Designing a nanobody against an ASCH domain-containing protein

The site on this target, an ASCH domain-containing protein, posed a problem of mixed chemistry. Its helices and loops placed methionine, alanine, valine and aromatic rings beside a histidine, a glutamine and several acidic side chains. Covering nonpolar surface is generally favorable, but polar groups that lose their water need new partners, and a binder had to manage both in a small space.

The target sequence was: MILFKPHHVDMIKAGAKTQTRRVWKRPRAKIGSVHKVKTELLSPNYHCLIRIVDVHQERLGDISVADVWAEGYQTLDEYAEVWASINGVWDPDQLVYVVSFEVVR

The starting nanobody was: QVQLQESGGGLVQPGGSLRLSCAASGDISSFYFMGWYRQSPGKQRELVATILGRGRAVHVYSVKGRFTISRENAKNAWYLQMNSLKPEDTGVYYCHAVSFKEPDSWGQGTQVTVSS

Structure prediction before any mutation:
């Protein structure tokens, strides 16, 4: 399973968000695997299923315009403010796992 | 915390139209998610449409082509134009906002009833 904020789950279900960036010590998602999308770790319920279609690493600051859109945002400034609100600071040199996915229908 | 208030709900026949308004008590320039949700009888609250921070509109499949979300920054408000209404659109409609700087906000809800 993968945790998301409630409004990110809504963006995923509507097709507006197809990618997430994570600070992991090691890969926690494998291409082809199916994950439950949850907002609460201990909840037995999940909101949808996603299939992982790509996983790679990049520097946080290397995010493209297309990837900003895949994250569910319009501009880098908008995404960077959300990132900082969740993760504390926008460090463009931070290495992240880029996880691309599709909703399982 | 910004307060949200919905208006524009009511009773309408199938095929009719309504326009919902969400008025915010403060500046919405820091909001990056301004949405409309609905709760149908016996169901969980679900997203209907949202505007992302710079104006990208997203509509769920069941309302695409019939509903249009819009915003008016000068009035600190966003709207849901609902056309070609169907009985399955019946429910309580809530506006919702997510901000960089403030806690998330929900409105109190406005009833929409579509019946023949």
């Amino acid at each position: 399973m993968i945790l998301f904020k409630p409004h990110h789950v809504d963006m995923i279900k509507a097709g507006a968000k197809t990618q997430t960036r994570r600070v992991w010590k090691r890969p926690r998602a494998k291409i082809g695997s199916v994950h439950k999308v949850k907002t609460e770790l201990l909840s037995p319920n999940y909101h949808c299923l996603i299939r992982i279609v790509d996983v790679h690493q990049e520097r946080l600051g290397d995010i493209s315009v297309a990837d900003v859109w895949a994250e569910g945002y319009q501009t880098l400034d908008e995404y960077a403010e959300v990132w900082a609100s969740i993760n504390g600071v926008w460090d463009p040199d931070q290495l992240v796992y880029v996880v691309s996915f599709e909703v399982v229908r | 915390q910004v307060q949200l208030q919905e208006s524009g709900g009511g009773l309408v026949q199938p095929g009719g139209s309504l326009r919902l308004s969400c008025a915010a008590s403060g500046d919405i320039s820091s909001f990056y998610f301004m949405g409309w949700y609905r709760q149908s009888p016996g169901k969980q609250r679900e997203l209907v449409a949202t505007i992302l921070g710079r104006g990208r509109a997203v509509h769920v499949y069941s309302v695409k082509g019939r509903f249009t979300i819009s915003r008016e920054n000068a009035k600190n408000a966003w709207y849901l134009q609902m056309n070609s209404l169907k009985p399955e659109d019946t429910g309580v409609y809530y506006c919702h906002a997510v901000s960089f700087k403030e806690p998330d906000s929900w409105g109190q809800g406005t009833q929409v009833t579509v019946s023949s």

Every structure and binding outcome described here was computed, and none was measured. Residues are numbered sequentially along each chain, without an antibody numbering scheme.

In the starting model, all three of the nanobody's binding loops reached the target. In CDR1, Y32 and F33 lay against target H7, as did V98 of CDR3. In CDR2, L52 met target M11, R54 and R56 met the loop around target Q74, and V58 touched target A16. F100 of CDR3 rested on the helix carrying target E81, while framework residues Y37 and L47 covered target D10. Each candidate was made from the best design so far, called the parent, and compared with it.

The R56→V variant, modelled in complex with the target, was seemingly a weaker binder. In the parent, this CDR2 arginine hydrogen-bonded to the backbone of target W69 and lay against target Q74. Valine is short and has no side-chain donor, so losing that bond was a plausible cost, although the candidate could not be placed reliably on the target.

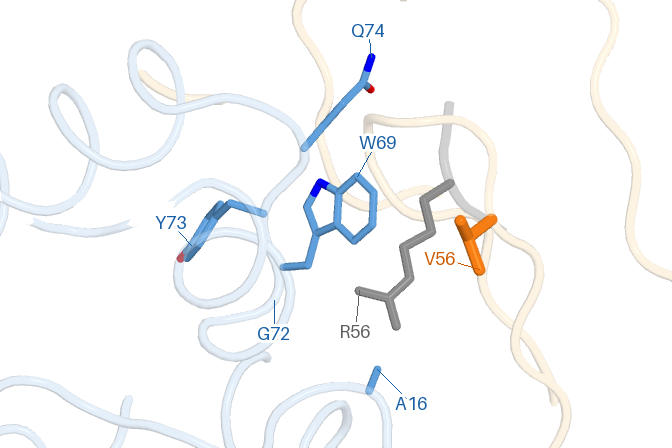
The R56→V edit near target A16, W69 and Q74, with the old side chain in gray, the new one in orange and target residues in blue. Only one of the repeated predictions is pictured each time, with dashes for its possible hydrogen bonds; a bond that most other predictions lack is treated as absent in the text.

With the CDR2 edits L52→P and R56→K, the next candidate was predicted to underperform the parent. Its pose was uncertain. Proline restricts the backbone and might have spoiled the leucine's contact with target M11, while lysine keeps arginine's charge but might have missed the backbone of target W69. The effects of the two edits could not be separated.

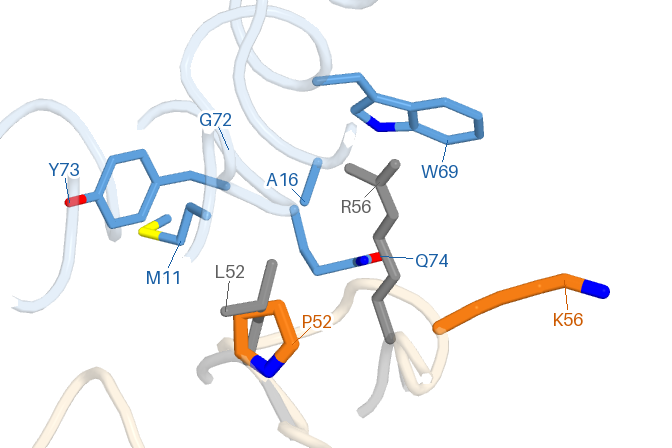
L52→P and R56→K, laid onto the parent's pose, near target M11, W69 and Q74.

The binder was then changed by F33→L in CDR1, and predicted binding suffered. Phenylalanine had rested against target H7 and M11. No dependable geometry emerged for leucine, but a flat ring probably suited the histidine and methionine better than a smaller, branched side chain did.

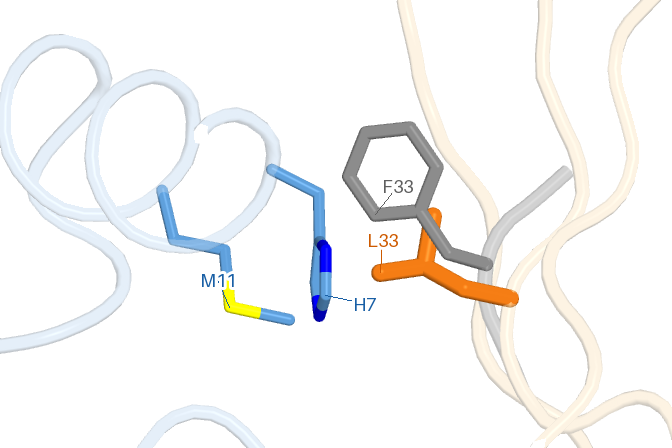
F33→L beside target H7 and M11.

In its modelled complex, the V98→E candidate appeared to bind less well than the parent. The CDR3 valine had offered a small nonpolar surface to target H7. Glutamate can pair with histidine, but no trustworthy pose supported that here, and partly burying a charge near an acidic surface may have been costly.

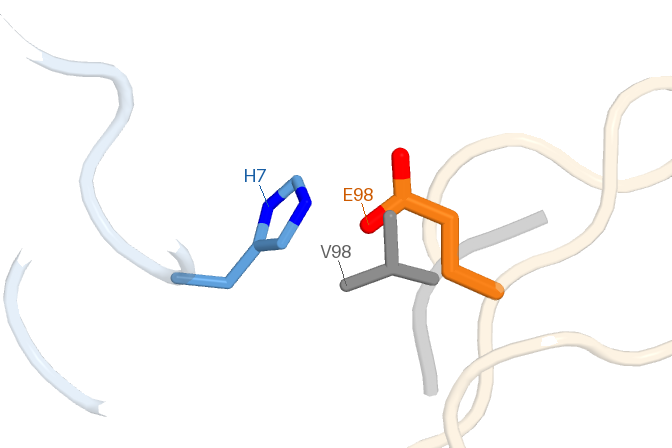
V98→E beside target H7.

The candidate carrying F100→S in CDR3 was predicted to outperform the parent. Phenylalanine had lain across target E78, E81 and V82. Serine touched only E81 of these, but donated a hydrogen bond to it. Binder K101 also gained a salt bridge with target E81, and binder L52 gained contact with target Q74. Giving the carboxylate polar partners may have outweighed the lost packing. The edit was carried forward.

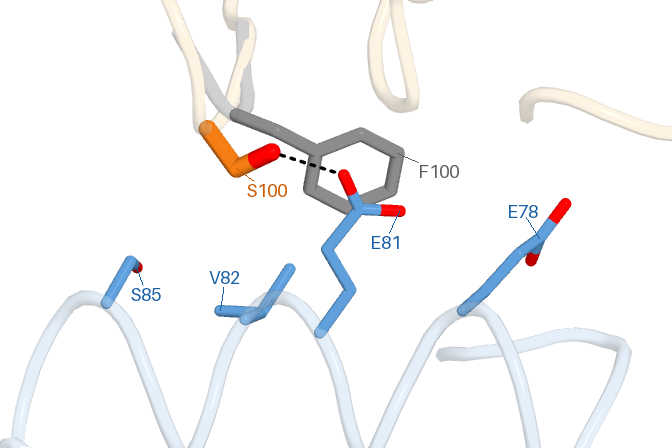
F100→S with target E78, E81, V82 and S85.

The new parent was changed by L52→I, and what followed was a large loss in predicted binding. Leucine had touched target M11 and Q74, whereas the isoleucine could not be located with confidence. Isoleucine has the same size but branches closer to the backbone, which may have fitted poorly in CDR2 as the loop then stood. The contacts did not explain so large an effect.

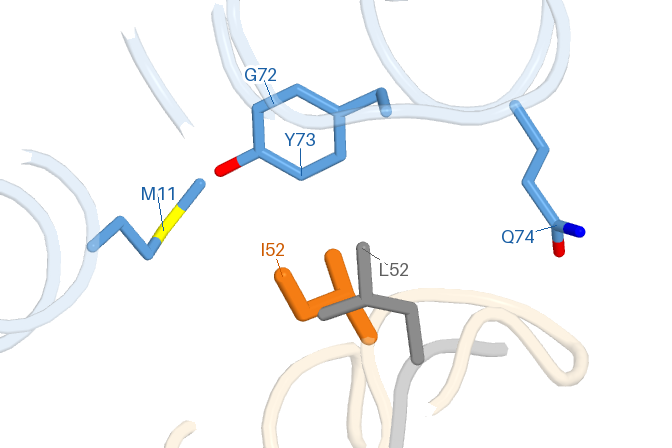
L52→I with target M11, G72, Y73 and Q74.

Modelled with the target, the F33→W candidate seemed a much weaker binder. Tryptophan preserved the aromatic character of the residue facing target H7 and M11 but added a fused ring. The model did not settle on a clear arrangement, so crowding was only a possible explanation.

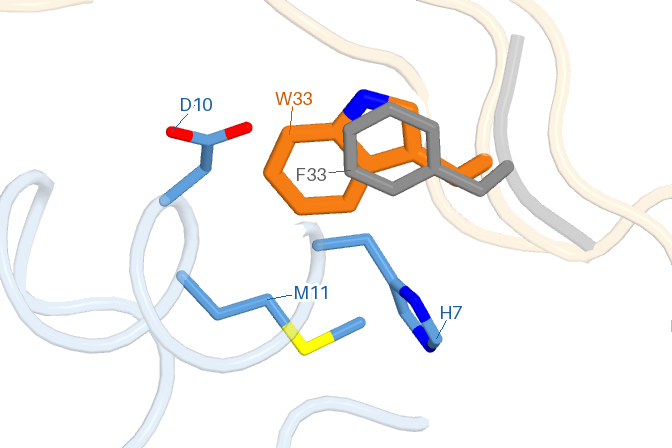
F33→W with target H7, D10 and M11.

With R54→Y, the candidate fell far behind the parent in predicted binding. In the parent, this CDR2 arginine formed a salt bridge with target E78, lay against target Q74 and T75, and bonded to that glutamine through its own backbone. The tyrosine's placement was unresolved, but a neutral ring could not have supplied the same charge pairing.

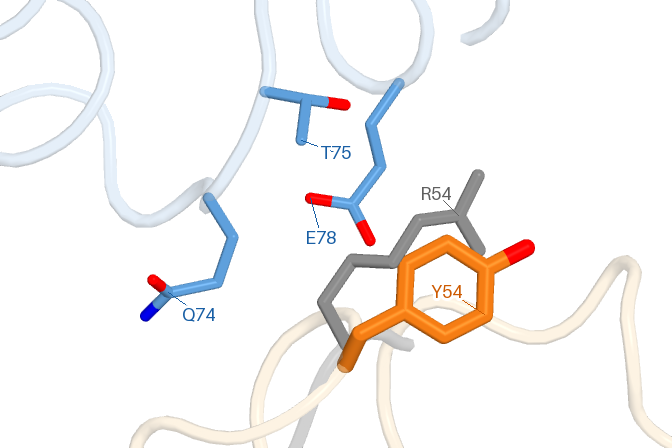
R54→Y with target Q74, T75 and E78.

The binder next received L52→H and S100→V together, and computed binding was severely impaired. Histidine put a polar ring where leucine had met target M11 and Q74, and valine removed the hydroxyl that bonded to target E81. Either could have hurt, and there was no reliable structure to help distinguish them.

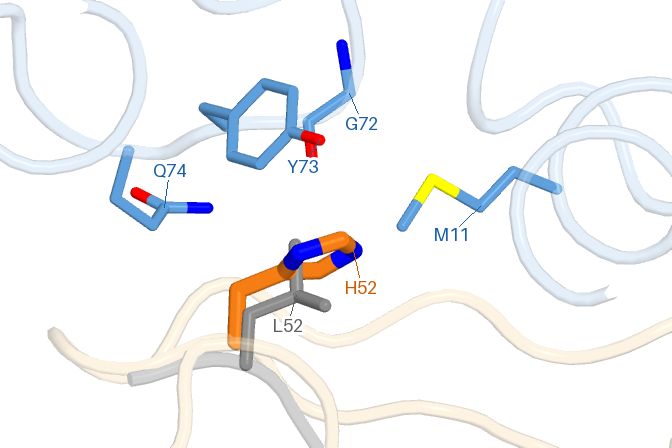
L52→H with target M11, G72, Y73 and Q74.

The R54→T candidate appeared in modelling to be a far weaker binder, with no well-defined position on the target. Threonine is polar, but lacks the length and charge that let arginine pair with target E78. Since tyrosine had also fared badly, that salt bridge may have mattered in this parent.

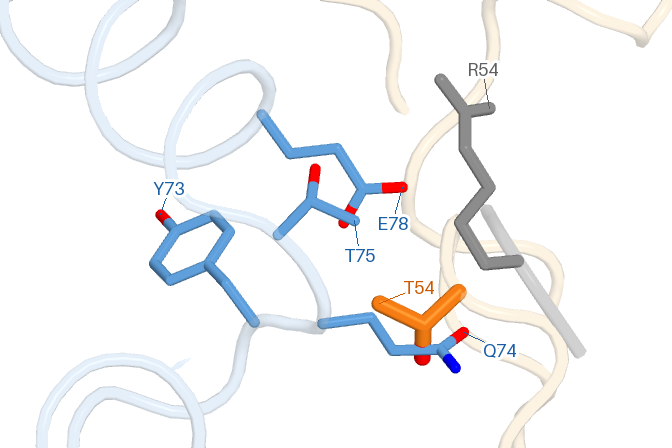
R54→T, laid onto the parent's pose, with target Y73, Q74, T75 and E78.

The candidate with R56→W was predicted to underperform the parent by a wide margin. By this stage, the arginine hydrogen-bonded to the backbones of target A16 and W69, besides contacting target Q74. Tryptophan's contacts could not be established, but a rigid indole with a single donor seemed unlikely to bridge those backbone groups as a guanidinium could.

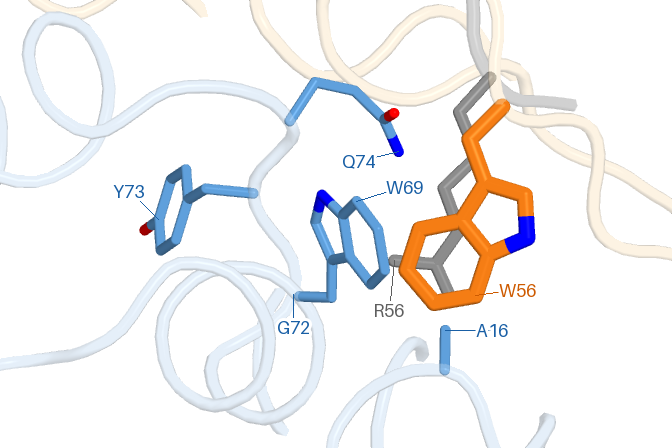
R56→W with target A16, W69 and Q74.

The binder was changed by L52→P alone, and predicted binding dropped sharply. The resulting pose was too uncertain to interpret. Proline might have bent CDR2 or fallen short of target M11 and Q74, which leucine had reached. In this parent, it was unfavorable even without the accompanying lysine edit tried earlier.

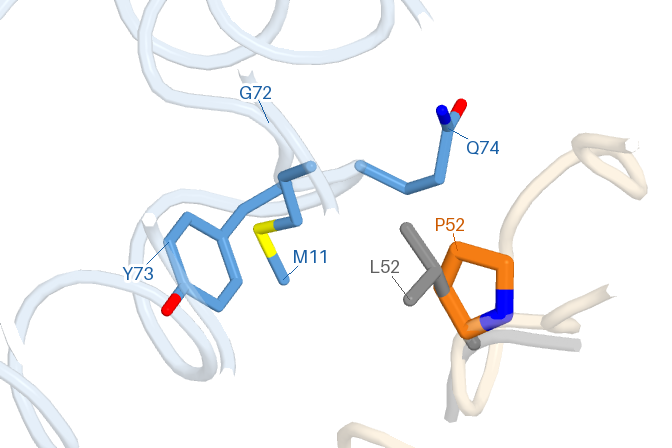
L52→P with target M11, G72, Y73 and Q74.

The A57→I candidate, modelled on the target, was seemingly a stronger binder. Neither alanine nor isoleucine at this CDR2 position made a persistent contact with the target, and binder S100 lost its hydrogen bond to target E81. The contacts therefore did not explain the gain, though a larger, branched side chain might have supported the loop's shape. This candidate became the parent, carrying F100→S and A57→I.

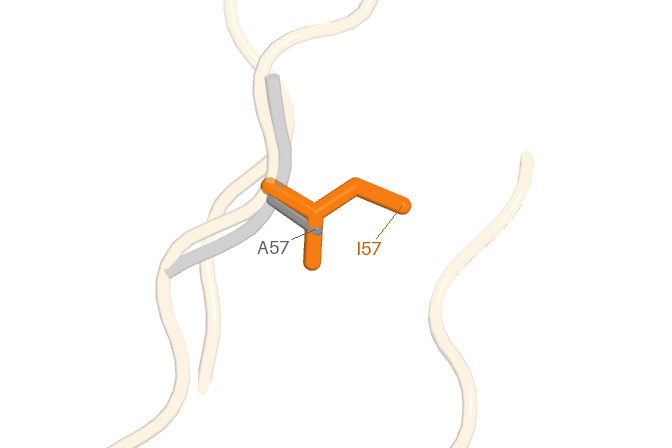
A57→I, with no target residue close enough to be drawn.

Tried again on this parent, F33→W was predicted to fall far short of it. Phenylalanine had still been touching target H7 and M11, and tryptophan again left the complex poorly defined. Together with the leucine result, this suggested a space closely matched to a phenyl ring.

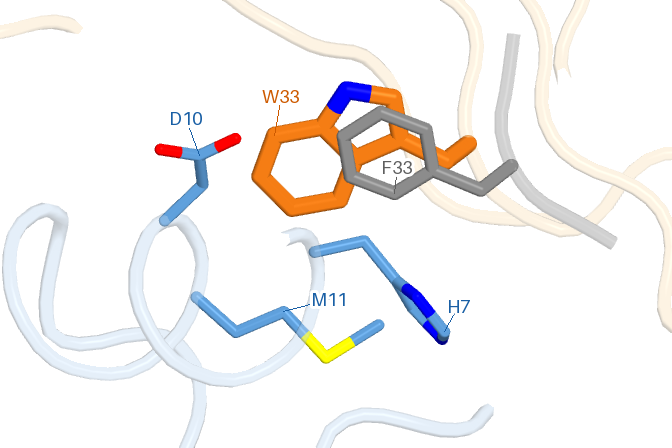
F33→W with target H7, D10 and M11.

The binder was changed by L52→I and G55→D in CDR2, and a large enhancement in predicted binding followed. Leucine had touched target M11, Y73 and Q74, and isoleucine kept the first two. Aspartate retained glycine's backbone hydrogen bond to target Q74 and added one from its side chain, a natural pairing of carboxylate and amide. Meanwhile, binder R54 stopped packing against that glutamine, and binder R56 lost its backbone bond to it.

The new hydrogen bond was an attractive explanation, but G55→D was never tried alone. L52→I had been strongly unfavorable earlier, before I57 or D55 was present, so its effect may have depended on its neighbors. Both edits were carried forward.

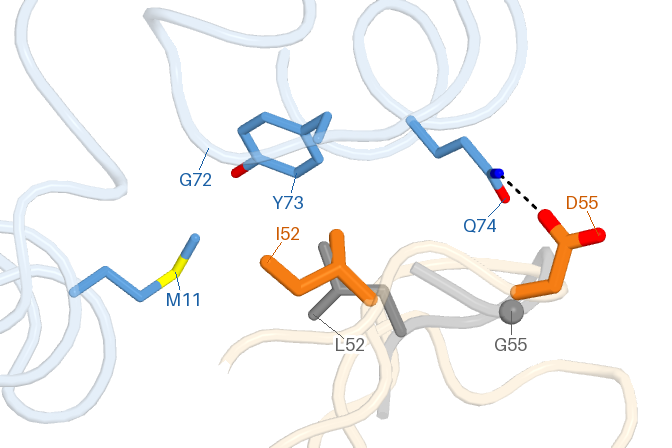
L52→I and G55→D with target M11, G72, Y73 and Q74.

The candidate combining Y32→R and S100→I appeared to bind more weakly in the model. In CDR1, tyrosine had lain against target H7, Y73 and V82, whereas arginine touched target E78 and formed a salt bridge with target E81. In CDR3, isoleucine kept serine's contact with target E81 but lost that with target V82. Binder F33, T50 and I52 gained contacts with target Y73, M11 and G72, respectively. These additions may not have repaid the lost aromatic packing, although neither edit was isolated.

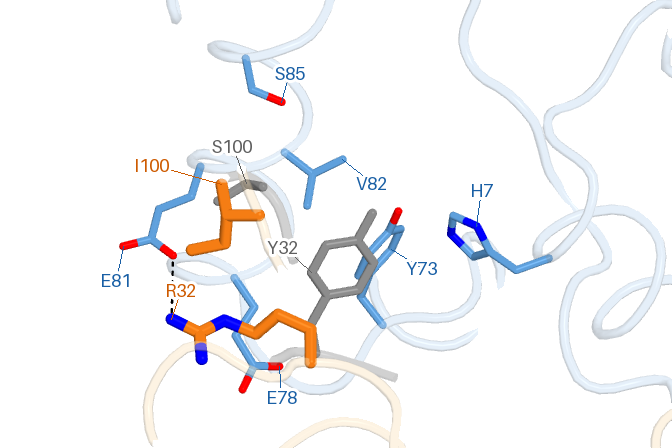
Y32→R and S100→I with target H7, Y73, E78, E81 and V82.

With G53→R, the candidate was expected to bind far less well than the parent. This CDR2 glycine had only grazed target Q74 and E78, and no credible placement was found for arginine. Glycine fits tight spaces and allows unusual backbone angles, so it may have mattered more than its sparse contacts suggested.

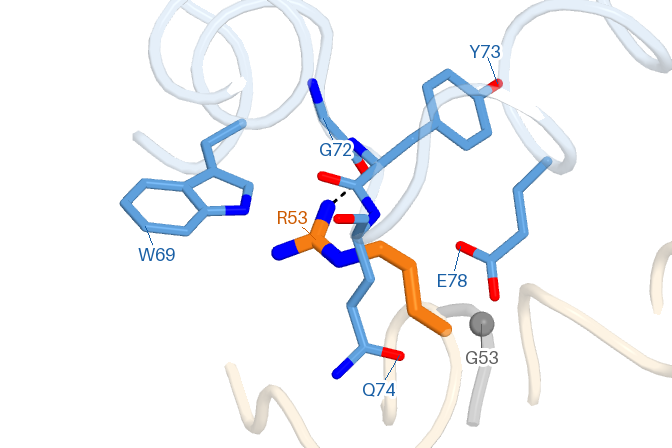
G53→R with target W69, Y73, Q74 and E78.

The binder was changed by F33→L and R54→S, which impaired predicted binding. Leucine kept the contact with target M11 but lost target H7. Serine retained arginine's backbone bond to target Q74 and added a side-chain bond, while binder D55 lost its backbone bond to the same residue. Binder Y32 gained a hydrogen bond to target H7 and contact with target E78, and binder I52 reached target G72. The decline agreed with the earlier F33→L result, but serine's share remained unknown.

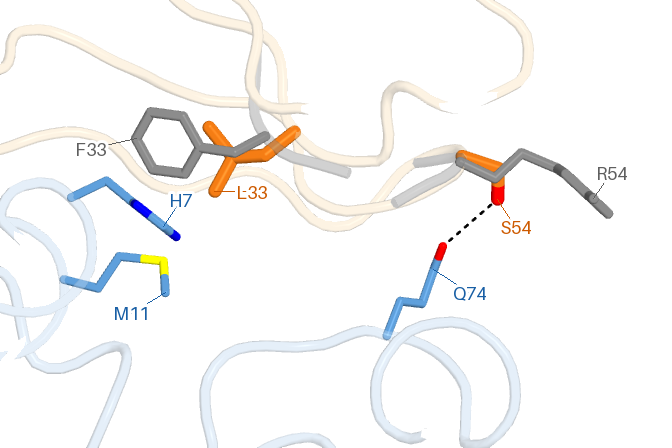
F33→L and R54→S with target H7, M11 and Q74.

The S100→W candidate, modelled in the complex, was seemingly about as good a binder as the parent. Tryptophan kept serine's contacts with target E81 and V82 and added target E78. Binder Y32 also gained contact with target E78 and a hydrogen bond to target H7. The position apparently had room for a large ring, so the earlier benefit of F100→S was hard to attribute to size alone. The parent kept its serine.

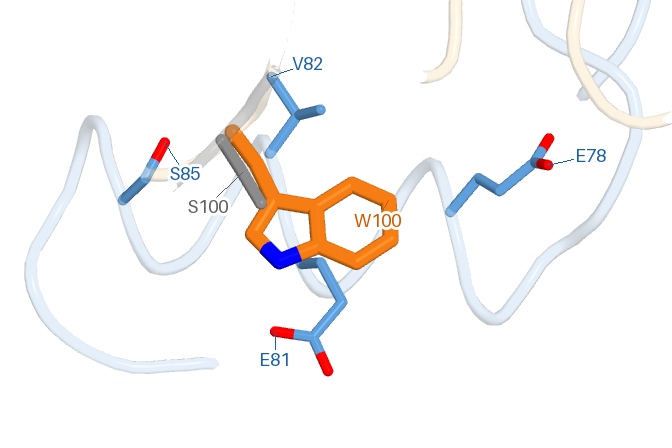
S100→W with target E78, E81, V82 and S85.

The best design overall carried L52→I, G55→D, A57→I and F100→S. It was predicted to bind far better than the starting nanobody, and its interface was modelled with confidence.

Its sequence was: QVQLQESGGGLVQPGGSLRLSCAASGDISSFYFMGWYRQSPGKQRELVATIIGRDRIVHVYSVKGRFTISRENAKNAWYLQMNSLKPEDTGVYYCHAVSSKEPDSWGQGTQVTVSS

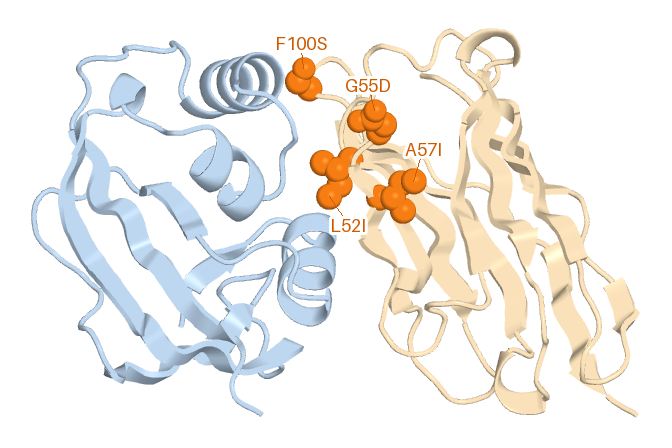
The whole final complex, with the target in pale blue, the binder in pale orange and the side chains that differ from the start as orange spheres.

Taken together, the predictions favored closely fitted nonpolar side chains over target H7, M11 and Y73. Binder Y32 and F33 supplied the rings, V98 a small hydrophobic contact, and position 52 an aliphatic chain, with isoleucine favored only in the company of D55 and I57. Binder Y37 and L47 stayed on target D10, and binder V58 on target A16, though no edit tested them.

Around target Q74, the predictions favored hydrogen bonding from CDR2. Binder D55 and the backbone of binder R54 engaged the glutamine, while binder R56 reached the backbones of target A16, W69 and Y73. Within that binder loop, glycine at 53 and isoleucine at 57 were preferred despite little or no direct contact. Binder position 100 was more permissive, accepting serine or tryptophan about equally.

The changes to avoid, according to the models, were resizing binder F33, replacing R54 or R56, putting proline at 52 or arginine at 53, and introducing an acid at 98. Added contacts did not reliably improve predicted binding, and the favored designs kept their aromatic packing while giving the target's loop well-placed polar partners.